# Changing a nanobody against holo-[acyl-carrier-protein] synthase

The target, Sulfoacidibacillus holo-[acyl-carrier-protein] synthase: MVQGVDIVEIARIARLAQRSRFLKRIYTVQELALIEGVNAARRAEILAGRFAAKEAVMKAFGSLLLNFPSNAKRQLAAVDHKARSMGVSFHEIETLSHLSGAPLLRLHGEAEQIARHYKLSRFSVSLSHTREVAIAFVILS

The starting nanobody, numbered sequentially along its chain: QVQLVETGGGLVQPGGSLRLSCTASGFTLSKAYTTWYRQAPGKQRELVAVISKRGSYTNYTDSVRGRFTISRDNTKNMVYLQMNSLKPEDTAVYYCNVGDLDSWGQGTQVTVSS

The two are predicted to dock like this:
């Protein structure tokens, strides 16, 4: 089990999200479908929460590098090389909405492969915000 | 129980067209976004197109952009995928899903062959 948490300033994300290139680089097409018809304040909250979730997963992966089992030195070289060269793309960390409203965390591509390598198969996310900041907490187990 | 039904597949020549339909029993499709996926034999299921719950946002994977059009008719509880200029690499079983449900329909086979 590994966890990560991240806090992001909503106003910062609101400014970045005015650029379509930022949106296309960071968010999946399914995440962008979630912001249809919402006002600007709600849009910024949703985008900031998903950004925080992406960062929280990155922090959780960073903790895996620090807490390896005794045979991890061989595997660390492979994981470290991927983390150094490309890193996990933000598109690979996706937070969708269940029909009940609950957030659903999904991992794809390299993020999914890292999770599979460490035998992590359950991904949980919790989101919250104030007017100024969004927070995401993730558990990979 | 939500059950998804995909229809409209078939055998078509390259350059041809098909219109796929997605409907659900036990669920109103306009309550969530809908995604079309496809899966070719021996490959992973891939996203093809997405439409937001009101239909004002659509997007597509690059290989189908400009050829496929996703649309919805909320009065009929239907989502469609219009597929034009079909190519052999579009051959797959096509599935729809609503709001990332755990369950899948049987899909509809699309075969593009000369």
């Amino acid at each position: 089990m590994v966890q990560g948490v991240d806090i992001v300033e909503i106003a910062r994300i609101a400014r970045l999200a005015q650029r379509s290139r930022f949106l296309k680089r960071i968010y999946t097409v399914q995440e962008l479908a979630l912001i249809e018809g919402v006002n600007a304040a709600r849009r910024a909250e949703i985008l900031a929460g998903r950004f925080a979730a992406k960062e929280a997963v990155m922090k959780a992966f960073g903790s895996l590098l620090l807490n390896f089992p005794s045979n991890a030195k061989r595997q660390l070289a492979a994981v470290d090389h991927k983390a150094r060269s490309m890193g996990v793309s933000f598109h690979e960390i996706e937070t969708l909405s269940h029909l009940s409203g609950a957030p659903l965390l999904r991992l794809h591509g390299e993020a999914e492969q890292i999770a599979r390598h460490y035998k992590l198969s359950r991904f949980s996310v919790s989101l919250s915000h104030t007017r100024e900041v969004a927070i995401a907490f993730v558990i990979l187990s | 129980q939500v059950q998804l039904v995909e229809t409209g597949g078939g055998l078509v020549q390259p350059g041809g067209s098909l219109r796929l339909s997605c409907t659900a029993s036990g669920f109103t499709l306009s309550k969530a976004y809908t995604t079309w996926y496809r899966q070719a034999p021996g490959k992973q299921r891939e996203l093809v197109a997405v439409i937001s719950k009101r239909g004002s946002y659509t997007n597509y994977t690059d290989s189908v952009r400009g050829r496929f059009t996703i649309s919805r008719d909320n009065t009929k509880n239907m989502v469609y995928l219009q597929m034009n200029s079909l190519k052999p690499e579009d051959t797959a079983v096509y599935y729809c899903n609503v709001g990332d449900l755990d369950s899948w329909g049987q899909g509809t086979q699309v075969t593009v062959s000369s």

All structures and binding outcomes here are computer predictions, not measurements.

## 1. Ser56Tyr/Asp100Val

The starting design is the first parent. Its Ser56, in CDR2, packs against and hydrogen-bonds to target Glu36, while Asp100, in CDR3, touches target Leu96. The predicted hold on the target is neither tighter nor looser, so the parent stays. Tyr56 loses the side-chain hydrogen bond and Val100 additionally reaches target Leu104, effects that may cancel or simply be small.

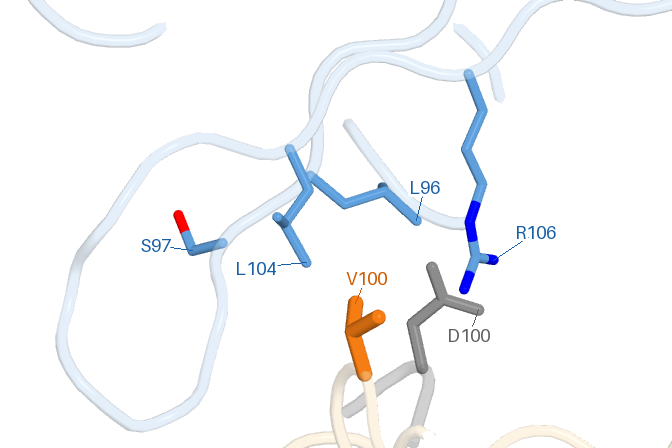
Asp100Val near target Leu96, Leu104 and Arg106, with the old side chain gray, the new one orange and target residues blue. Throughout, dashed lines are the polar contacts of just the one model drawn; the text counts only contacts that most of the models share.

## 2. Tyr33Asn/Arg54Asp

Binder Tyr33, in CDR1, hydrogen-bonds to target Gln30 and lies against Gln30, Ala33 and Leu34. Binder Arg54 contacts target Glu36. Binding drops sharply, per the model, and the parent stays. No reliable pose emerges. Asparagine may cover the helix poorly, or aspartate may repel Glu36.

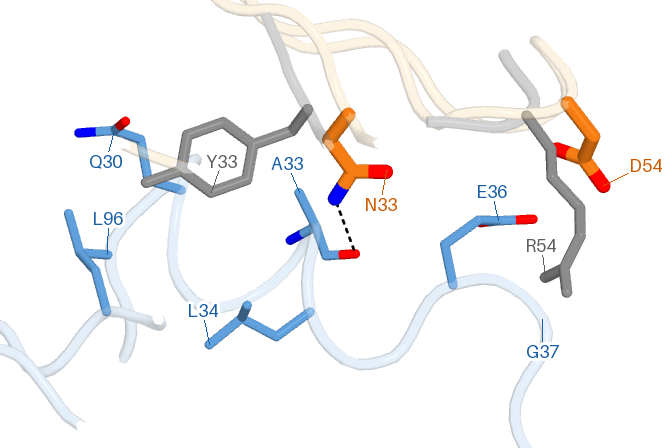
Tyr33Asn/Arg54Asp near target Gln30, Ala33, Leu34 and Glu36.

## 3. Tyr33His/Ser52Thr

This mutant changes the helix-facing Tyr33 together with Ser52, which touches target Ala33 and hydrogen-bonds to Glu36. The predicted outcome is a large loss of affinity, and both changes are dropped. The model cannot place the binder confidently. Histidine offers less nonpolar surface, and threonine's extra methyl could crowd the site.

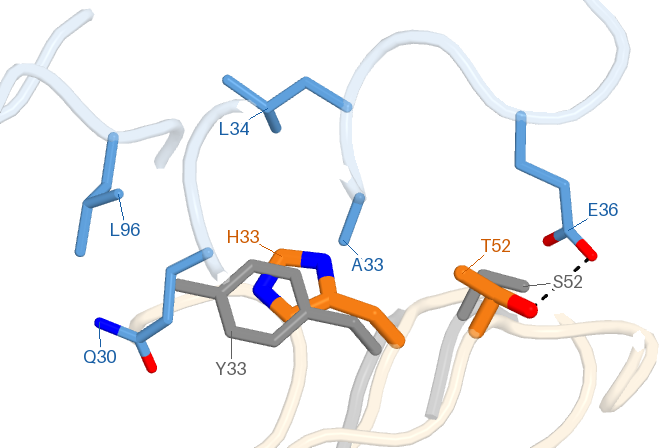
Tyr33His/Ser52Thr near target Gln30, Ala33 and Glu36.

## 4. Phe27Leu/Tyr57Ile

Binder Phe27, in CDR1, rests on target Leu99, and Tyr57, in CDR2, covers target Leu32 and Ala33. This form is predicted to grip far less tightly and is discarded. Its pose is uncertain. Both replacements remain hydrophobic, so lost size or shape may matter at either site.

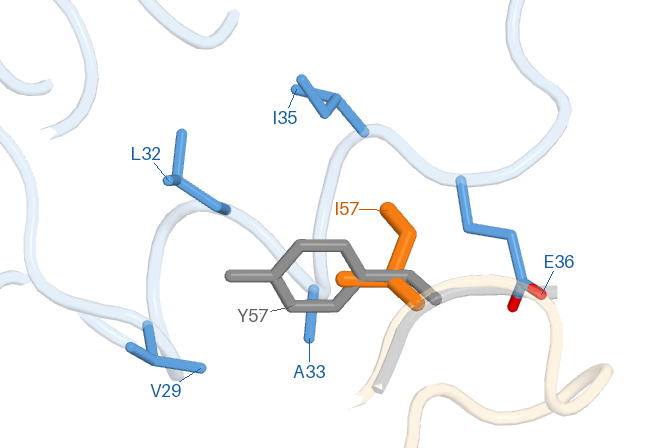
Tyr57Ile near target Val29, Leu32 and Ala33.

## 5. Ser56Gly

Binder Ser56 meets target Glu36 through both backbone and side chain. Swap in glycine and predicted binding is much like that of the parent, which stays. Only the backbone hydrogen bond remains at this position, suggesting that the serine hydroxyl is dispensable.

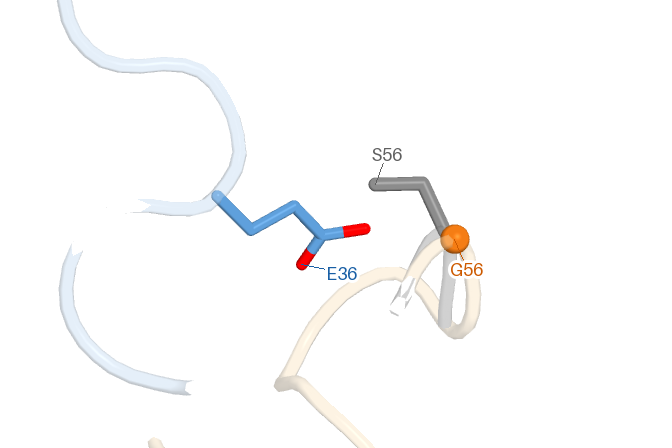
Ser56Gly beside target Glu36.

## 6. Tyr33Asp/Ser52Ala

In the parent, Tyr33 covers target Gln30, Ala33 and Leu34, and Ser52 bonds to target Glu36. The modelled hold becomes far looser, so the parent stays. No convincing complex forms. Possible causes are a charge against nonpolar helix residues and the loss of Ser52's hydroxyl.

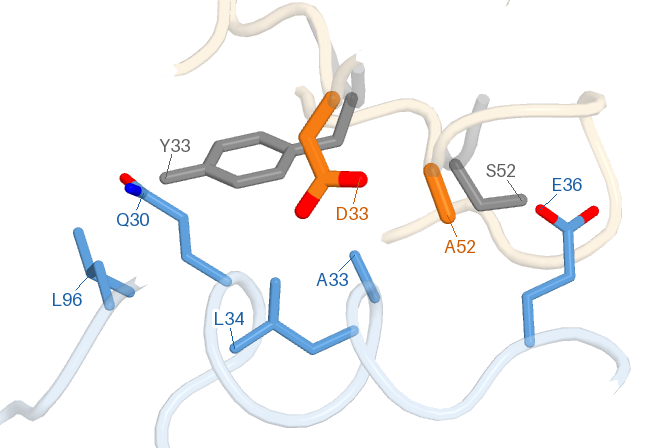
Tyr33Asp/Ser52Ala, laid onto the parent's pose, near target Gln30, Ala33 and Glu36.

## 7. Gly55Lys

Binder Gly55 makes a backbone hydrogen bond to target Glu36. With lysine here, computed binding falls steeply, and glycine is retained. The binder finds no dependable pose despite the complementary charge. This CDR2 turn probably needs glycine's backbone freedom or lacks room for a side chain.

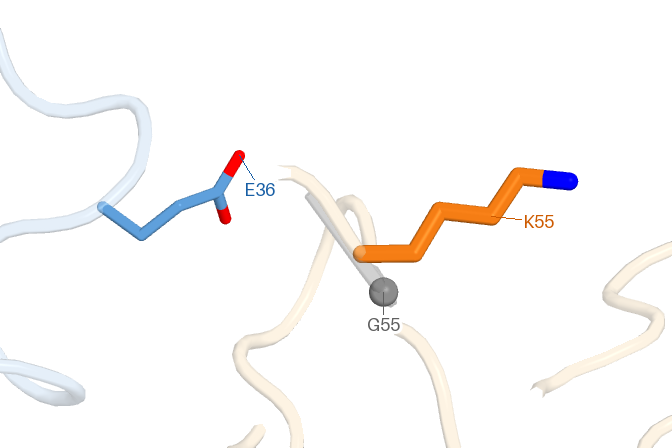
Gly55Lys beside target Glu36.

## 8. Phe27His

Binder Phe27 leans on target Leu99. The prediction for histidine is a gain of affinity, making this mutant the parent. His27 has no persistent target contact, so its own contacts do not explain the gain.

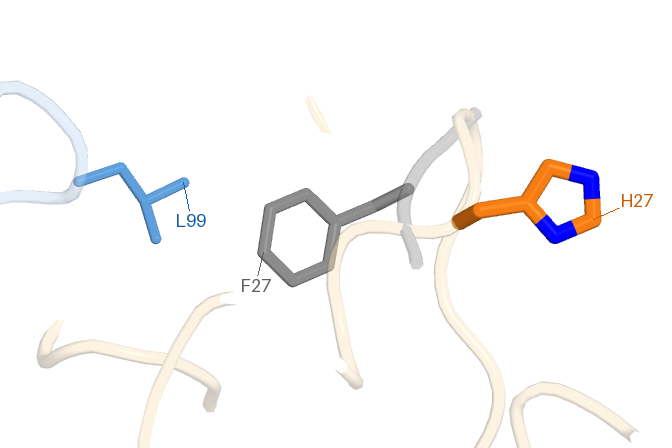
Phe27His near target Leu99.

## 9. Tyr33Asp/Asp100Phe

The parent's Tyr33 still covers target Gln30, Ala33 and Leu34. Its Asp100 touches target Leu96 and now forms a salt bridge with Arg106. The mutant's predicted grip is much weaker, and it is set aside. No trustworthy pose results. Asp33, shared with mutant 6, is again suspect, although phenylalanine also removes the salt bridge.

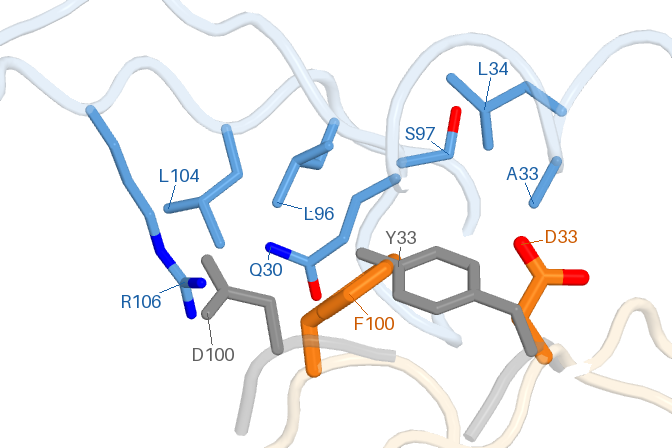
Tyr33Asp/Asp100Phe near target Gln30, Leu34, Leu96 and Arg106.

## 10. Tyr33Ile/Leu101Phe

Binder Tyr33 sits on the target helix, while Leu101, in CDR3, only grazes target Leu99. These changes give a stronger predicted binder, which becomes the parent.

Ile33 keeps the contacts with target Gln30, Ala33 and Leu34, and Phe101 spreads over the strand residues Leu96, Leu104 and Arg106. Binder Val2 gains target Leu99, while Asp100 loses its Leu96 contact and salt bridge. Broader nonpolar packing plausibly outweighs those losses, though neither change is tested alone.

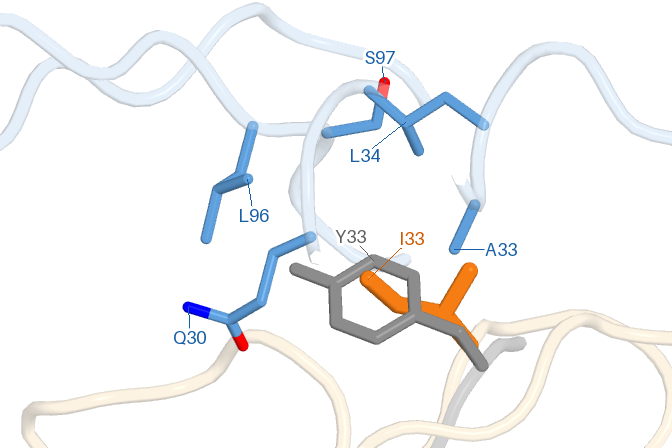
Tyr33Ile near target Gln30, Ala33 and Leu34.

## 11. Val50Asp/Ser56Lys

Binder Val50 nestles against target Val29 and Gln30, and Ser56 bonds to target Glu36. The computed hold loosens greatly, leaving the parent in place. The pose is unresolved. Since position 56 has accepted both tyrosine and glycine, burying aspartate against Val29 seems the likelier problem.

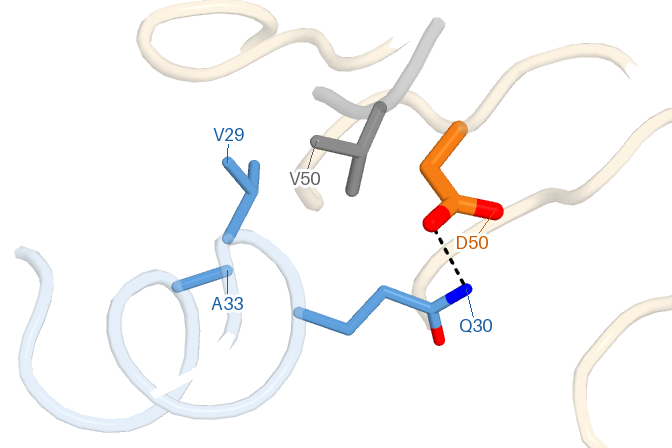
Val50Asp near target Val29, Gln30 and Ala33.

## 12. Asp100His

Binder Asp100 now only brushes target His98. With histidine, binding drops in the model, so aspartate stays. His100 reaches target Leu96, His98 and Arg106, but binder Phe101 loses target Leu104 and binder Val98 loses target Leu99. The new ring appears to gain contacts at the expense of more useful ones.

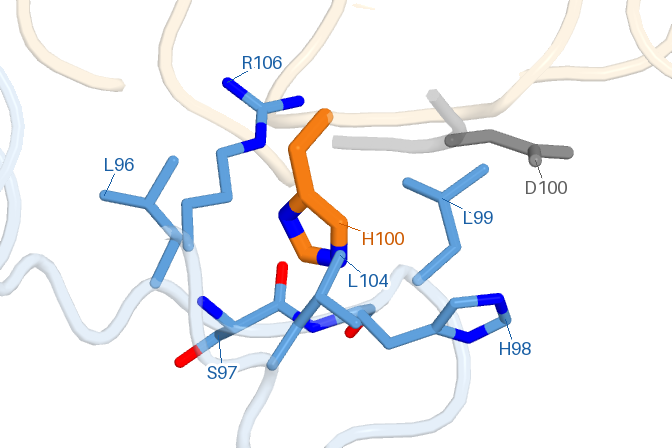
Asp100His near target Leu96, His98, Leu104 and Arg106.

## 13. His27Phe/Ser56Val

Binder His27 has no lasting target contact, whereas Ser56 packs against and hydrogen-bonds to target Glu36. Predicted affinity rises, and this mutant becomes the parent.

Phe27 regains target Leu99, and Val56 touches Glu36 without hydrogen bonds. Binder Lys53 and Arg54 lose their backbone bonds to Glu36, but Arg54 reaches target Gly37 and Tyr57 reaches Glu36. CDR2 may be settling into a better fit. Phe27 scored no such benefit over histidine earlier, which hints at Val56, but the surrounding sequence has since changed.

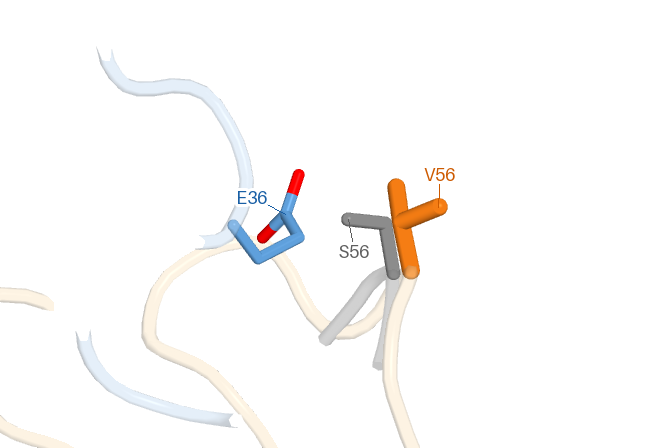
Ser56Val beside target Glu36.

## 14. Phe27Ile/Phe101Leu

Binder Phe27 contacts target Leu99, and Phe101 covers target Leu96, Leu104 and Arg106. This form is expected to grip less tightly, so the parent stays. Ile27 still meets Leu99, but Leu101 merely skims Arg106. Binder Val2 and Arg54 also lose target Leu99 and Gly37, respectively. The uncovered strand patch is a likely cause, consistent with mutant 10.

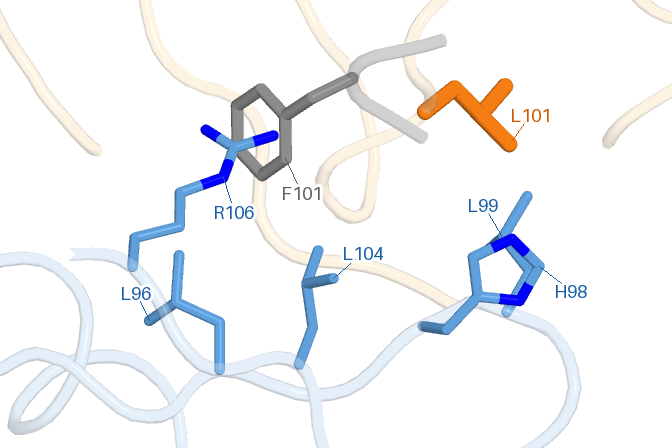
Phe101Leu near target Leu96, Leu104 and Arg106.

## 15. Ile33Val/Tyr57Phe

Binder Ile33 touches target Gln30, Ala33 and Leu34, while Tyr57 touches Leu32, Ala33 and Glu36. The result is a far weaker predicted binder, which is not kept. Val33 no longer reaches Gln30, Phe57 loses Glu36, and binder Arg54 leaves target Gly37. Although binder residues 54 and 56 regain backbone bonds to Glu36, trimming both side chains seems to spoil a close fit.

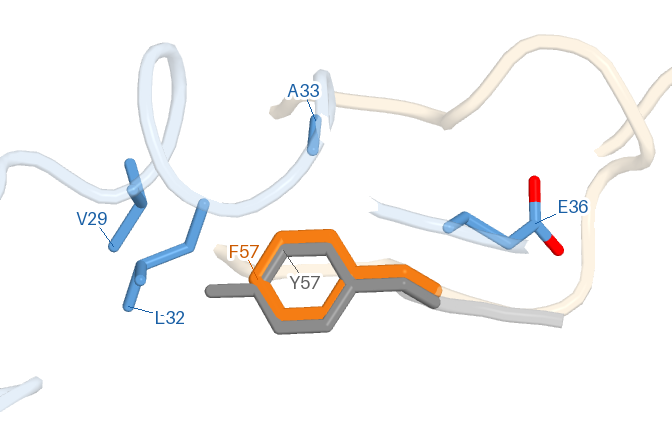
Tyr57Phe near target Leu32, Ala33 and Glu36.

## 16. Ile33Tyr/Ser52Asp

Binder Ile33 packs on the target helix, and Ser52 hydrogen-bonds to target Glu36. The predicted hold is much looser, and the parent stays. No credible pose is found. Earlier parents accommodated Tyr33, so repulsion between Asp52 and Glu36 is the more plausible explanation.

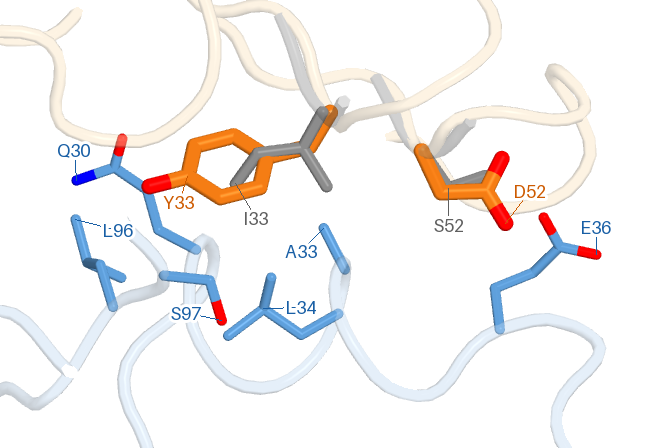
Ile33Tyr/Ser52Asp, laid onto the parent's pose, near target Gln30, Ala33 and Glu36.

## 17. Gly99Arg

Binder Gly99, in CDR3, lightly touches target Ser97, His98, Leu99 and Leu104. With arginine, modelled binding drops sharply, so glycine stays. Arg99 hydrogen-bonds to target Gln30 and touches Leu96, but binder Val2, Ile33 and Ser52 lose target Leu99, Gln30 and Ala33, respectively. The long side chain probably pushes the binder out of position.

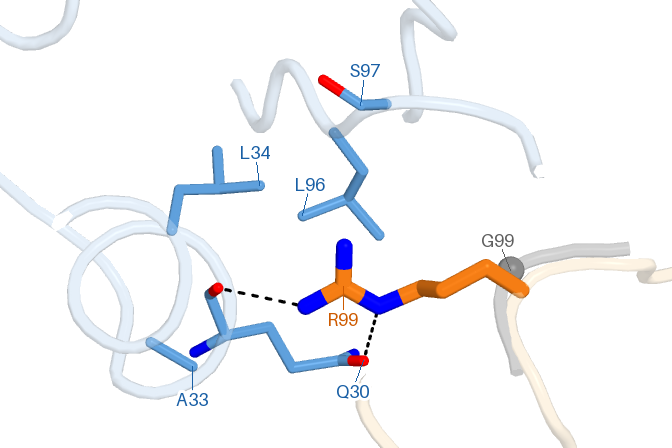
Gly99Arg near target Gln30, Leu96 and Ser97.

## What the predictions favor

Mutant 13 is the best design, with a confidently modelled interface and far stronger predicted binding than the start. It carries Tyr33Ile, Ser56Val and Leu101Phe, with position 27 restored to phenylalanine.

Final sequence: QVQLVETGGGLVQPGGSLRLSCTASGFTLSKAITTWYRQAPGKQRELVAVISKRGVYTNYTDSVRGRFTISRDNTKNMVYLQMNSLKPEDTAVYYCNVGDFDSWGQGTQVTVSS

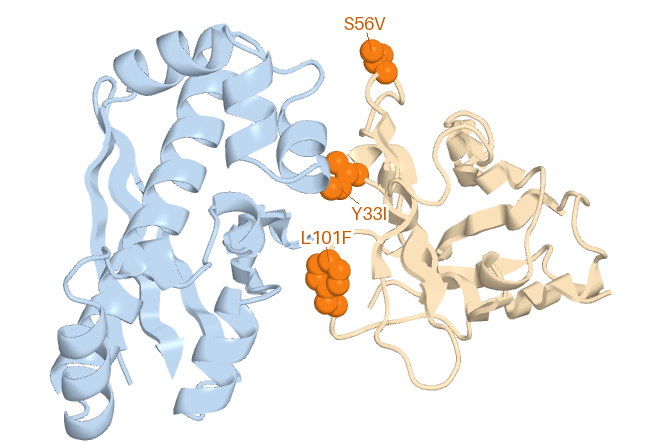
The final complex, with the target pale blue, the binder pale orange and side chains differing from the start as orange spheres.

On the target helix spanning Val29 to Leu34, the predictions favor close nonpolar packing from binder Ile33, Val50 and Tyr57, supported by Leu47 and Asn59. Binder Thr35 and Tyr37 supply hydrogen bonds to target Gln30. On the strands, they favor an aromatic residue at binder position 101, covering target Leu96, Leu104 and Arg106. Binder Val2, Phe27 and Val98 gather around target Leu99, although the Phe27 contact appears optional.

At the target's Glu36–Gly37 loop, the favored binder keeps a small hydrogen-bond donor, serine, at 52 and arginine at 54. Position 56 is more forgiving, with valine in the best design.

The clearest things to avoid, each shown by a single change, are long side chains replacing binder Gly55 or Gly99 and histidine at 100. Paired changes also argue against small polar residues at 33, trimming Tyr57, and aspartate at 50, 52 or 54. Added contacts seem to help only when the surrounding fit survives.